Client: The target is a protein kinase domain-containing protein from Agaricomycetes: MTTGAWYICVERAPCVSLDKVVDDMTEEQLQHVAAQLKSILRQMHTVKPKTLGAHAFTSVGEFTDYFRRMLLYFSAEDWTEQLLSHFPRNAPIRFTHRDLIPRNIIVDGSTITAVVDWATGGFYPEYWEYCRMYNSDWLTPGWTCILQIIYLALGGTRR

The starting minibinder is: EFFRFDDDDDGLSLVIPLSPLFSDDDETILLEIDIYFDGDDLFVRIRLVEVRPGDFEIVEEYFARNRDEVERIFSEVFKIIDN

Co-folded model of the target and the binder:
């Protein structure tokens, strides 16, 4: 952690979750939210494992083995390997929220005041964060715009 | 539940980019797989999603209730992807 306390919501002013307001935001407000989320994501990349916990993978290989076991529950081995082939084999392990979607982002206007629900957070391959953010159940015009702004700036790290 | 990745209530959700997220055309094609259980019953929803700034479209949607149906859908989807 290099700066800021971005994980605690202070109860002094009314705050709402981003999902309730994101589609009513102006382009300027969406850019402001996106810039703050980019900063939060960059800060999360600086977090290092102090101790391995229940929510930490030590390598992409360890994660891939766990992921394979889950996929084999509902698909045959050749389809499981086909699916796995679409994930980068050398993605870095990063501190991730794992549920960084609008309902877990608290705002006052367009200012992020908290990110909540870190219960599933931990150290996962980098791609795990954005794969959750792009699920179509959370996509809305406003959120899609925010994601485009964020990930254009991260073009070199996705693969 | 034995294998839960991302969901503390219903199941698992996976999103796989099939095209670069950072093309100048700003279109991204995603394969979305959502798996959940209703009691002992398996439900799988598979979507192809096209994403653009400020817009998205579910261009294909499939449902499966057993492993055989999942594998049939994968055969069609991955045939398209691999060609």
């Amino acid at each position: 952690m290099t700066t800021g306390a971005w994980y605690i919501c202070v109860e002094r002013a009314p705050c709402v979750s981003l999902d309730k307001v994101v589609d009513d935001m102006t382009e300027e407000q969406l850019q402001h939210v996106a810039a703050q989320l980019k900063s939060i994501l960059r800060q999360m990349h600086t977090v290092k494992p102090k101790t391995l916990g229940a929510h930490a993978f030590t390598s992409v290989g360890e994660f891939t083995d766990y992921f394979r076991r889950m996929l084999l529950y509902f698909s045959a081995e050749d389809w499981t390997e086909q699916l796995l082939s679409h994930f980068p084999r050398n993605a870095p392990i990063r501190f991730t929220h794992r549920d960084l979607i609008p309902r877990n982002i608290i705002v006052d206007g367009s200012t992020i005041t908290a990110v909540v629900d870190w219960a599933t957070g931990g150290f996962y391959p980098e791609y795990w964060e954005y794969c959750r953010m792009y699920n179509s159940d959370w996509l809305t015009p406003g959120w899609t715009c925010i994601l485009q702004i964020i990930y254009l700036a991260l073009g070199g790290t996705r693969r | 539940e034995f294998f839960r990745f991302d969901d503390d209530d219903d199941g698992l959700s996976l999103v796989i980019p099939l095209s670069p997220l950072f093309s100048d055309d700003d279109e991204t094609i995603l394969l979305e797989i959502d798996i959940y259980f209703d009691g002992d019953d398996l439900f799988v929803r598979i979507r192809l999603v096209e994403v653009r700034p400020g817009d998205f479209e579910i261009v294909e949607e499939y449902f499966a209730r057993n492993r055989d149906e999942v594998e049939r859908i994968f055969s069609e989807v991955f045939k398209i992807i691999d060609n």

Consultant: All structures and effects on binding discussed here are computed predictions, not measurements.

Client: The first design combines D6L and L18I. The binder's loop residue Asp6 forms a salt bridge with target Arg132, and Leu18, in strand 1, rests on target His86. What happens?

Consultant: The pair is predicted to be neutral, so the starting design remains the parent sequence. Neither new residue keeps a steady contact. Binder Asp10 takes over the bridge to Arg132, which may offset the loss.

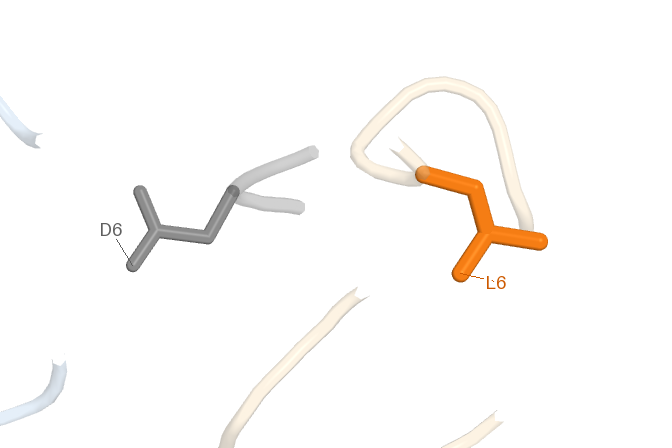
D6L, with the old binder laid onto the new pose; close-ups show old side chains gray, new ones orange and target residues blue, though none is near enough here. Only one of the repeated predictions is pictured each time, with dashes for its possible hydrogen bonds; the description keeps to bonds found in a majority of the models.

Client: What about D6L with E32K? Glu32, in strand 2, hydrogen-bonds to target Asn135 and Ser136.

Consultant: Predicted binding hardly changes, and neither mutation is kept. Lys32 still bonds to Asn135 and trades Ser136 for a salt bridge with target Asp137, possibly an even exchange. Leu6 again finds no partner.

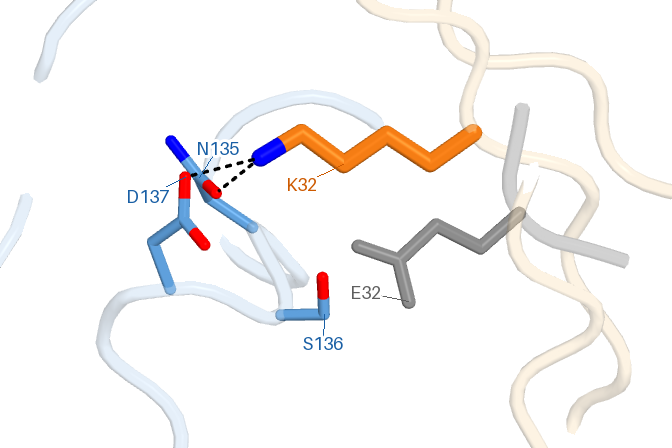
E32K with target Asn135, Ser136 and Asp137.

Client: Next are R45M and E71Q. Arg45, in strand 3, pairs with target Asp137. Glu71, in the helix, bonds to target Ala76's backbone and lies against Trp79.

Consultant: These are computed to be neutral and are left behind. Met45 loses the bridge and Gln71 only grazes Trp79. The binder shifts, however, and new contacts with target Phe74 and His86 may compensate.

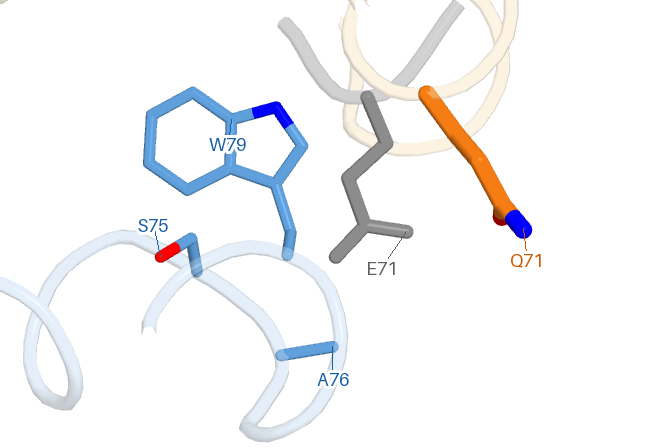
E71Q with target Ser75, Ala76 and Trp79.

Client: And I35F? Ile35, in strand 2, sits against target Phe74.

Consultant: It is predicted to be harmless, without earning a place. The ring meets target Leu71 instead, while the binder's helix loses some contact with Trp79. One hydrophobic contact seems simply to replace another.

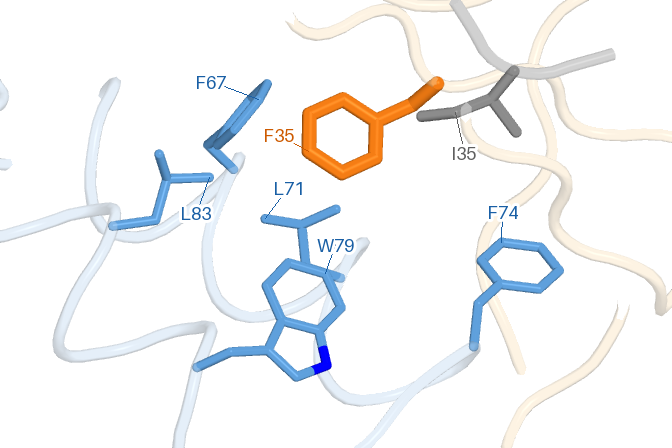
I35F among target Phe67, Leu71, Phe74, Trp79 and Leu83.

Client: How about F2P with P53R? Both lie in binder loops, with Phe2 brushing target Arg69 and Pro53 resting on target Gln148.

Consultant: Together they are predicted to improve binding, and both enter the parent sequence. Pro2 has no steady contact, but Arg53 forms a salt bridge with target Glu27 and lies along Cys145, Gln148 and Ile149. Arginine's long stem and charged tip plausibly suit this patch, though neither mutation is evaluated alone.

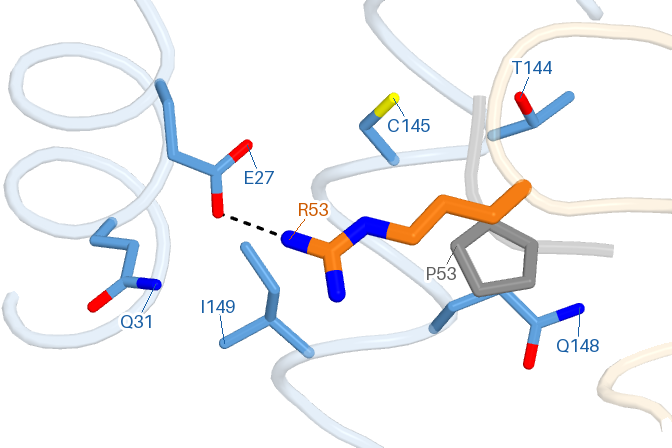
P53R with target Glu27, Gln31, Thr144, Cys145, Gln148 and Ile149.

Client: On that parent sequence, what do R47M and R52L do in strand 3? Arg47 bonds to target Ser136 and pairs with Asp137, while Arg52's backbone bonds to target Thr144.

Consultant: The combination is computed to be unfavorable and is dropped. Leu52 preserves the backbone bond, but Met47 gives up both polar interactions. That loss is a likely cause, although binder Phe5 also loses contacts and Leu52 could contribute.

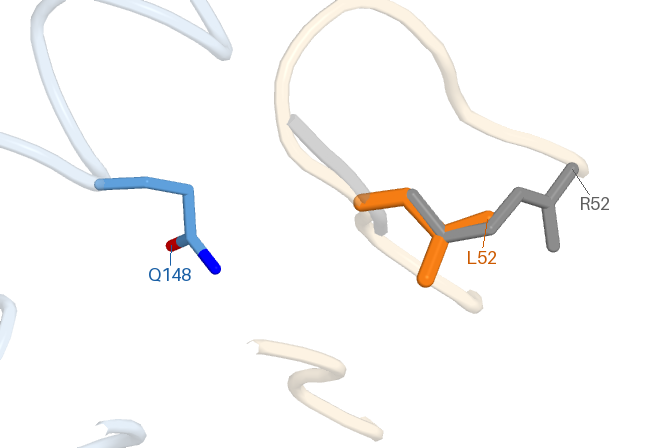
R52L beside target Gln148.

Client: Consider F22W and V51N. Loop residue Phe22 touches target Tyr151, Leu152, Gly155 and Arg158. Val51, in strand 3, touches target Tyr134 and Thr144.

Consultant: This design is predicted to impair binding severely, so the parent sequence stands. No reliable pose emerges, leaving the new contacts unknown. Tryptophan might be too bulky, or asparagine too polar for valine's place; their effects cannot be separated.

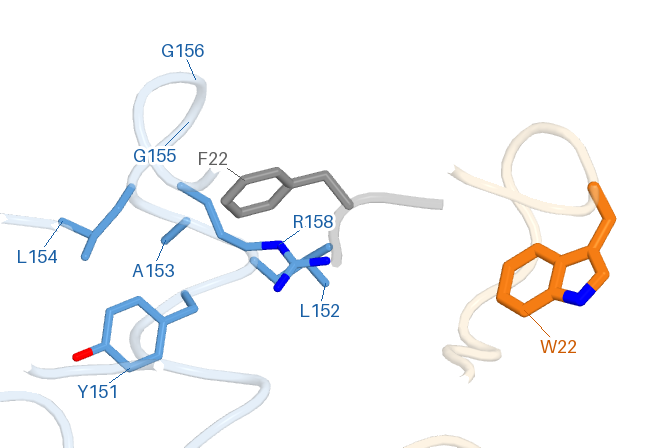
F22W, laid onto the earlier design's pose, with target Tyr151 through Gly156 and Arg158.

Client: What about V70I? This helix valine only skims target Phe74 and Ser75.

Consultant: The computed effect is negligible, and valine stays. Ile70 reaches target Trp79, but the binder shifts and its strand 1 loses contacts with Phe67 and Leu83. Gains and losses may cancel.

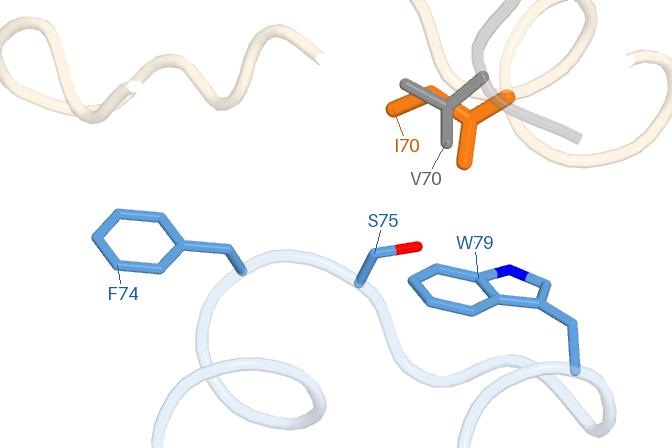
V70I with target Phe74, Ser75 and Trp79.

Client: And I58A, in strand 4, where isoleucine leans on target Ser136?

Consultant: It is predicted to be very harmful and is discarded. Ala58 has no steady contact, and binder Leu21 comes off target Tyr134. Such modest losses don't explain so large an effect. Perhaps isoleucine also supports the binder's sheet, which alanine does poorly.

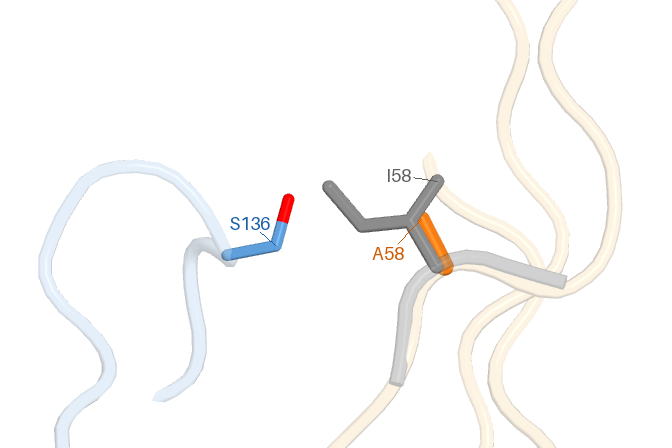
I58A beside target Ser136.

Client: Next come L30K and R67V. Leu30, in strand 2, lies on target Tyr134, and the helix's Arg67 lies on target Phe74 and Ser75.

Consultant: They are predicted to impair binding, and neither is retained. Lys30 still touches Tyr134 and bonds to its backbone, while Val67 keeps only Phe74. The binder also shifts. A charge in a hydrophobic spot or a shorter reach from the helix could be responsible.

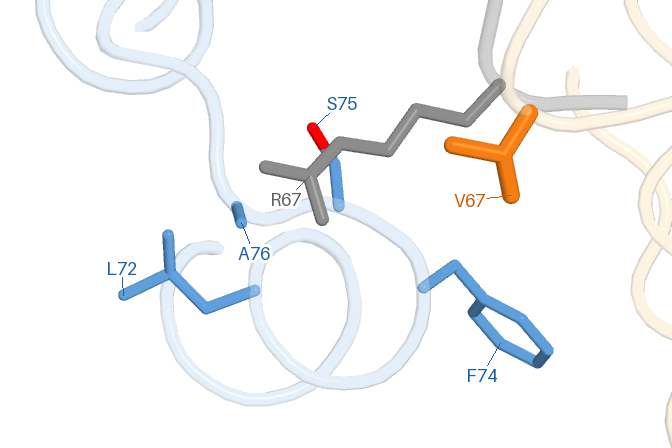
R67V with target Leu72, Phe74, Ser75 and Ala76.

Client: What does V15I do? Val15, in strand 1, contacts target Cys131.

Consultant: This mutation is computed to be favorable and joins the parent sequence. Ile15 touches both Cys131 and Asn135, and binder Thr28 now meets target Tyr134. The extra carbon probably fills the space better while preserving the branched shape that suits a strand.

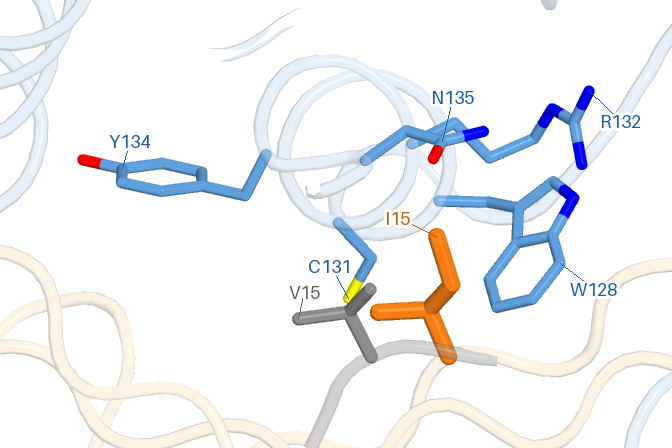
V15I among target Trp128, Cys131, Arg132, Tyr134 and Asn135.

Client: And I15S, replacing that isoleucine against target Cys131 and Asn135?

Consultant: Serine is predicted to be harmful, so Ile15 remains. Ser15 bonds to the backbone of target Tyr134 but loses the packing on both residues. Taken with valine, this suggests that nonpolar bulk matters more here than a hydrogen bond.

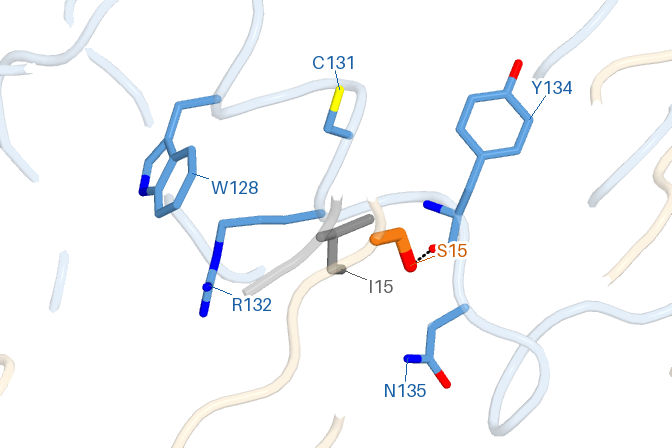
I15S among target Trp128, Cys131, Arg132, Tyr134 and Asn135.

Client: How does R4F fare? Loop residue Arg4 bonds through its backbone to target Tyr66.

Consultant: It leaves predicted binding about the same and is not adopted. Phe4 makes no lasting contact, which suggests that the backbone bond contributes little.

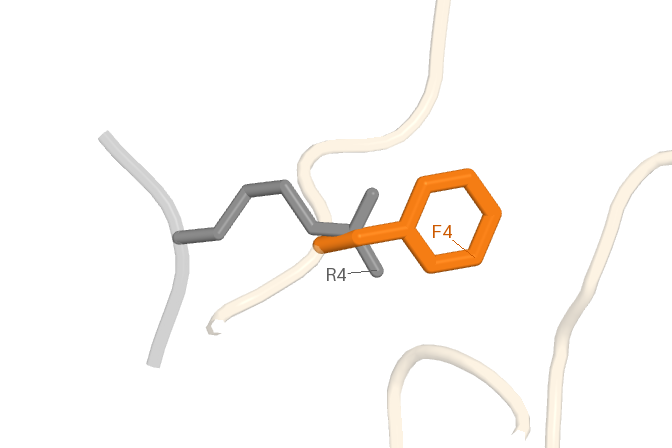
R4F, with the old binder laid onto the new pose and no target residue near enough to draw.

Client: What about D26F, at a loop position that just grazes target Gln148?

Consultant: The change is computed to be neutral, and Asp26 stays. Phe26 settles against target Leu152, but this added hydrophobic contact may be too peripheral to matter.

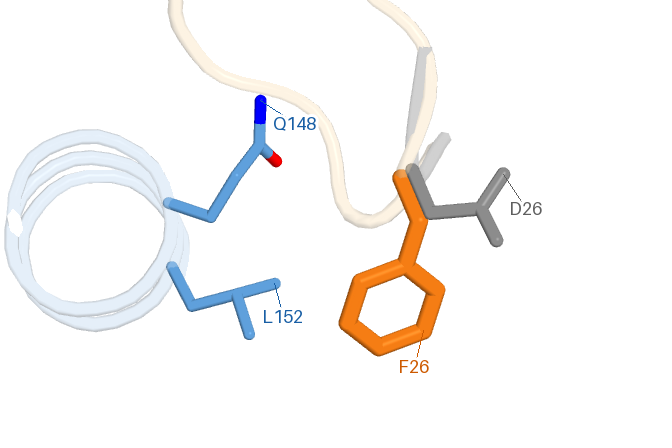
D26F with target Gln148 and Leu152.

Client: Now take R67K and E71D in the helix. Arg67 bonds to target Leu72's backbone and touches Phe74 and Ser75. Glu71 bonds to target Ala76's backbone and touches Ser75 and Trp79.

Consultant: Both together are predicted to be harmless, and the parent sequence is unchanged. Lys67 reproduces arginine's contacts. Asp71 keeps Ala76 and Trp79 and hydrogen-bonds to Ser75. Similar chemistry apparently does a similar job.

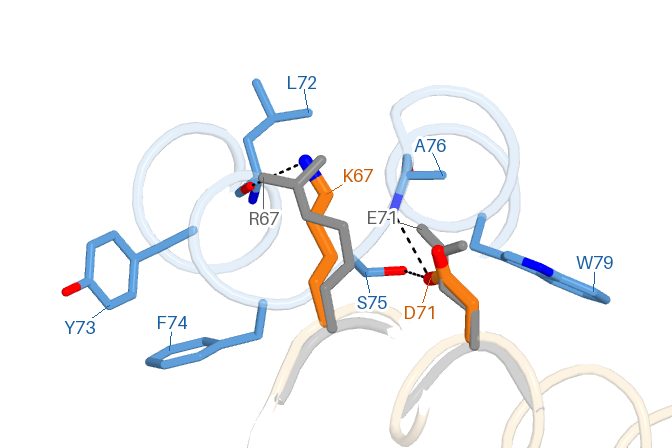
R67K and E71D with target Leu72 through Ala76 and Trp79.

Client: And F22H? Phe22 now rests on target Tyr127, Tyr130 and Tyr151, with a backbone bond to Tyr151.

Consultant: The prediction shows little difference, so phenylalanine is retained. His22 loses the packing but bonds to Tyr151's backbone, and binder Thr28 gains a bond to target Gln148. Those aromatic contacts appear replaceable.

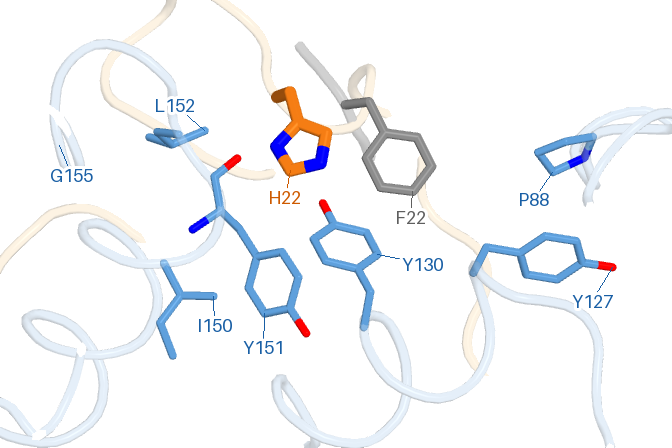
F22H with nearby target residues, including Tyr127, Tyr130 and Tyr151.

Client: What of E32Q with I35W, both in strand 2? Glu32 touches target Asn135 and bonds to Ser136, while Ile35 touches target Phe74.

Consultant: The pair is predicted to be helpful and becomes part of the parent sequence. Gln32 hydrogen-bonds to both Asn135 and Ser136, and Trp35 spans target Phe67, Met70 and Phe74. The amide may fit better near acidic Asp137, and tryptophan may cover the hydrophobic patch more fully. Neither can take sole credit, and the earlier lysine and phenylalanine designs suggest that removing the acid or adding a ring is no guarantee.

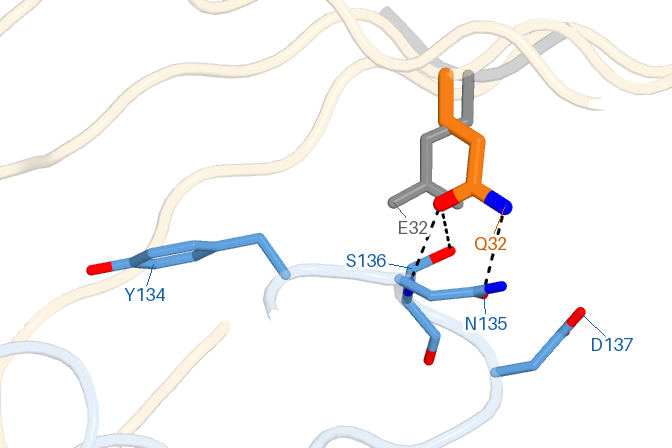
E32Q with target Tyr134, Asn135, Ser136 and Asp137.

Client: How about F5L with R67K? Loop residue Phe5 has no steady target contact by now. Arg67 bonds to the backbones of target Leu72 and Ser75 and touches Phe74.

Consultant: They are computed to be neutral and are not carried forward. Leu5 likewise finds no partner. Lys67 loses the hydrogen bonds but lies against Phe74 and Ser75, so those bonds seem dispensable.

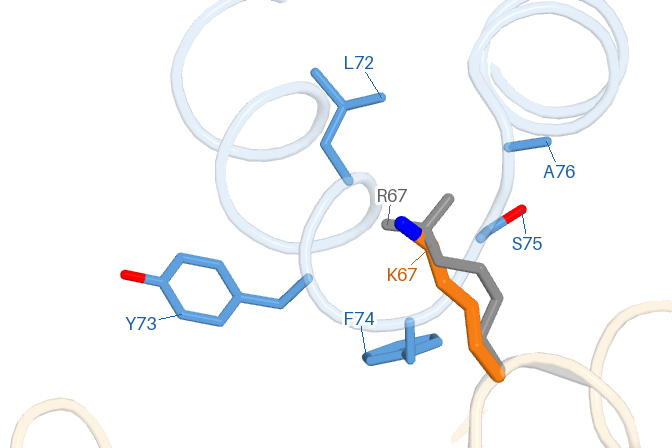
R67K with target Leu72 through Ala76.

Client: Which design comes out best overall?

Consultant: The one carrying F2P, V15I, E32Q, I35W and P53R. It is predicted to improve binding greatly over the start, with a confidently modelled interface. Its sequence is: EPFRFDDDDDGLSLIIPLSPLFSDDDETILLQIDWYFDGDDLFVRIRLVEVRRGDFEIVEEYFARNRDEVERIFSEVFKIIDN

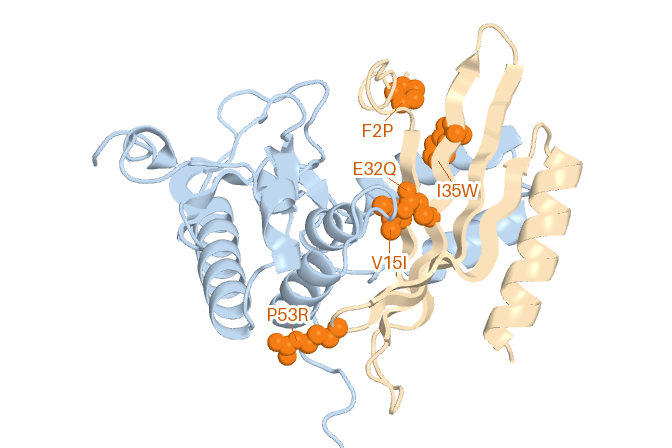
The final complex, with the target pale blue, the binder pale orange and side chains that differ from the start as orange spheres.

Client: So what does this target want from a binder?

Consultant: The predictions favor broad hydrophobic coverage of target Phe67, Met70, Phe74, Trp79, Leu83 and Phe87. The binder supplies it through Leu14, Ile16, Ile33 and Trp35 in its sheet, and Phe74 and Phe78 in its helix, though most of these are never varied. At binder position 15, against target Cys131, they favor isoleucine over valine or serine.

Along target Asn135, Ser136 and Asp137, the favored design offers polar partners, with glutamine at binder position 32 and arginine at 47. Binder Arg53 reaches target Glu27, while nonpolar Leu30 and Val51 cover target Tyr134. The support for these choices comes from paired mutations, so it is less certain.

The predictions argue against shrinking binder Ile58 to alanine or putting serine at 15, and against the pairs F22W with V51N, R47M with R52L, and L30K with R67V. Adding an aromatic ring at loop position 4 or 26 brings no computed benefit.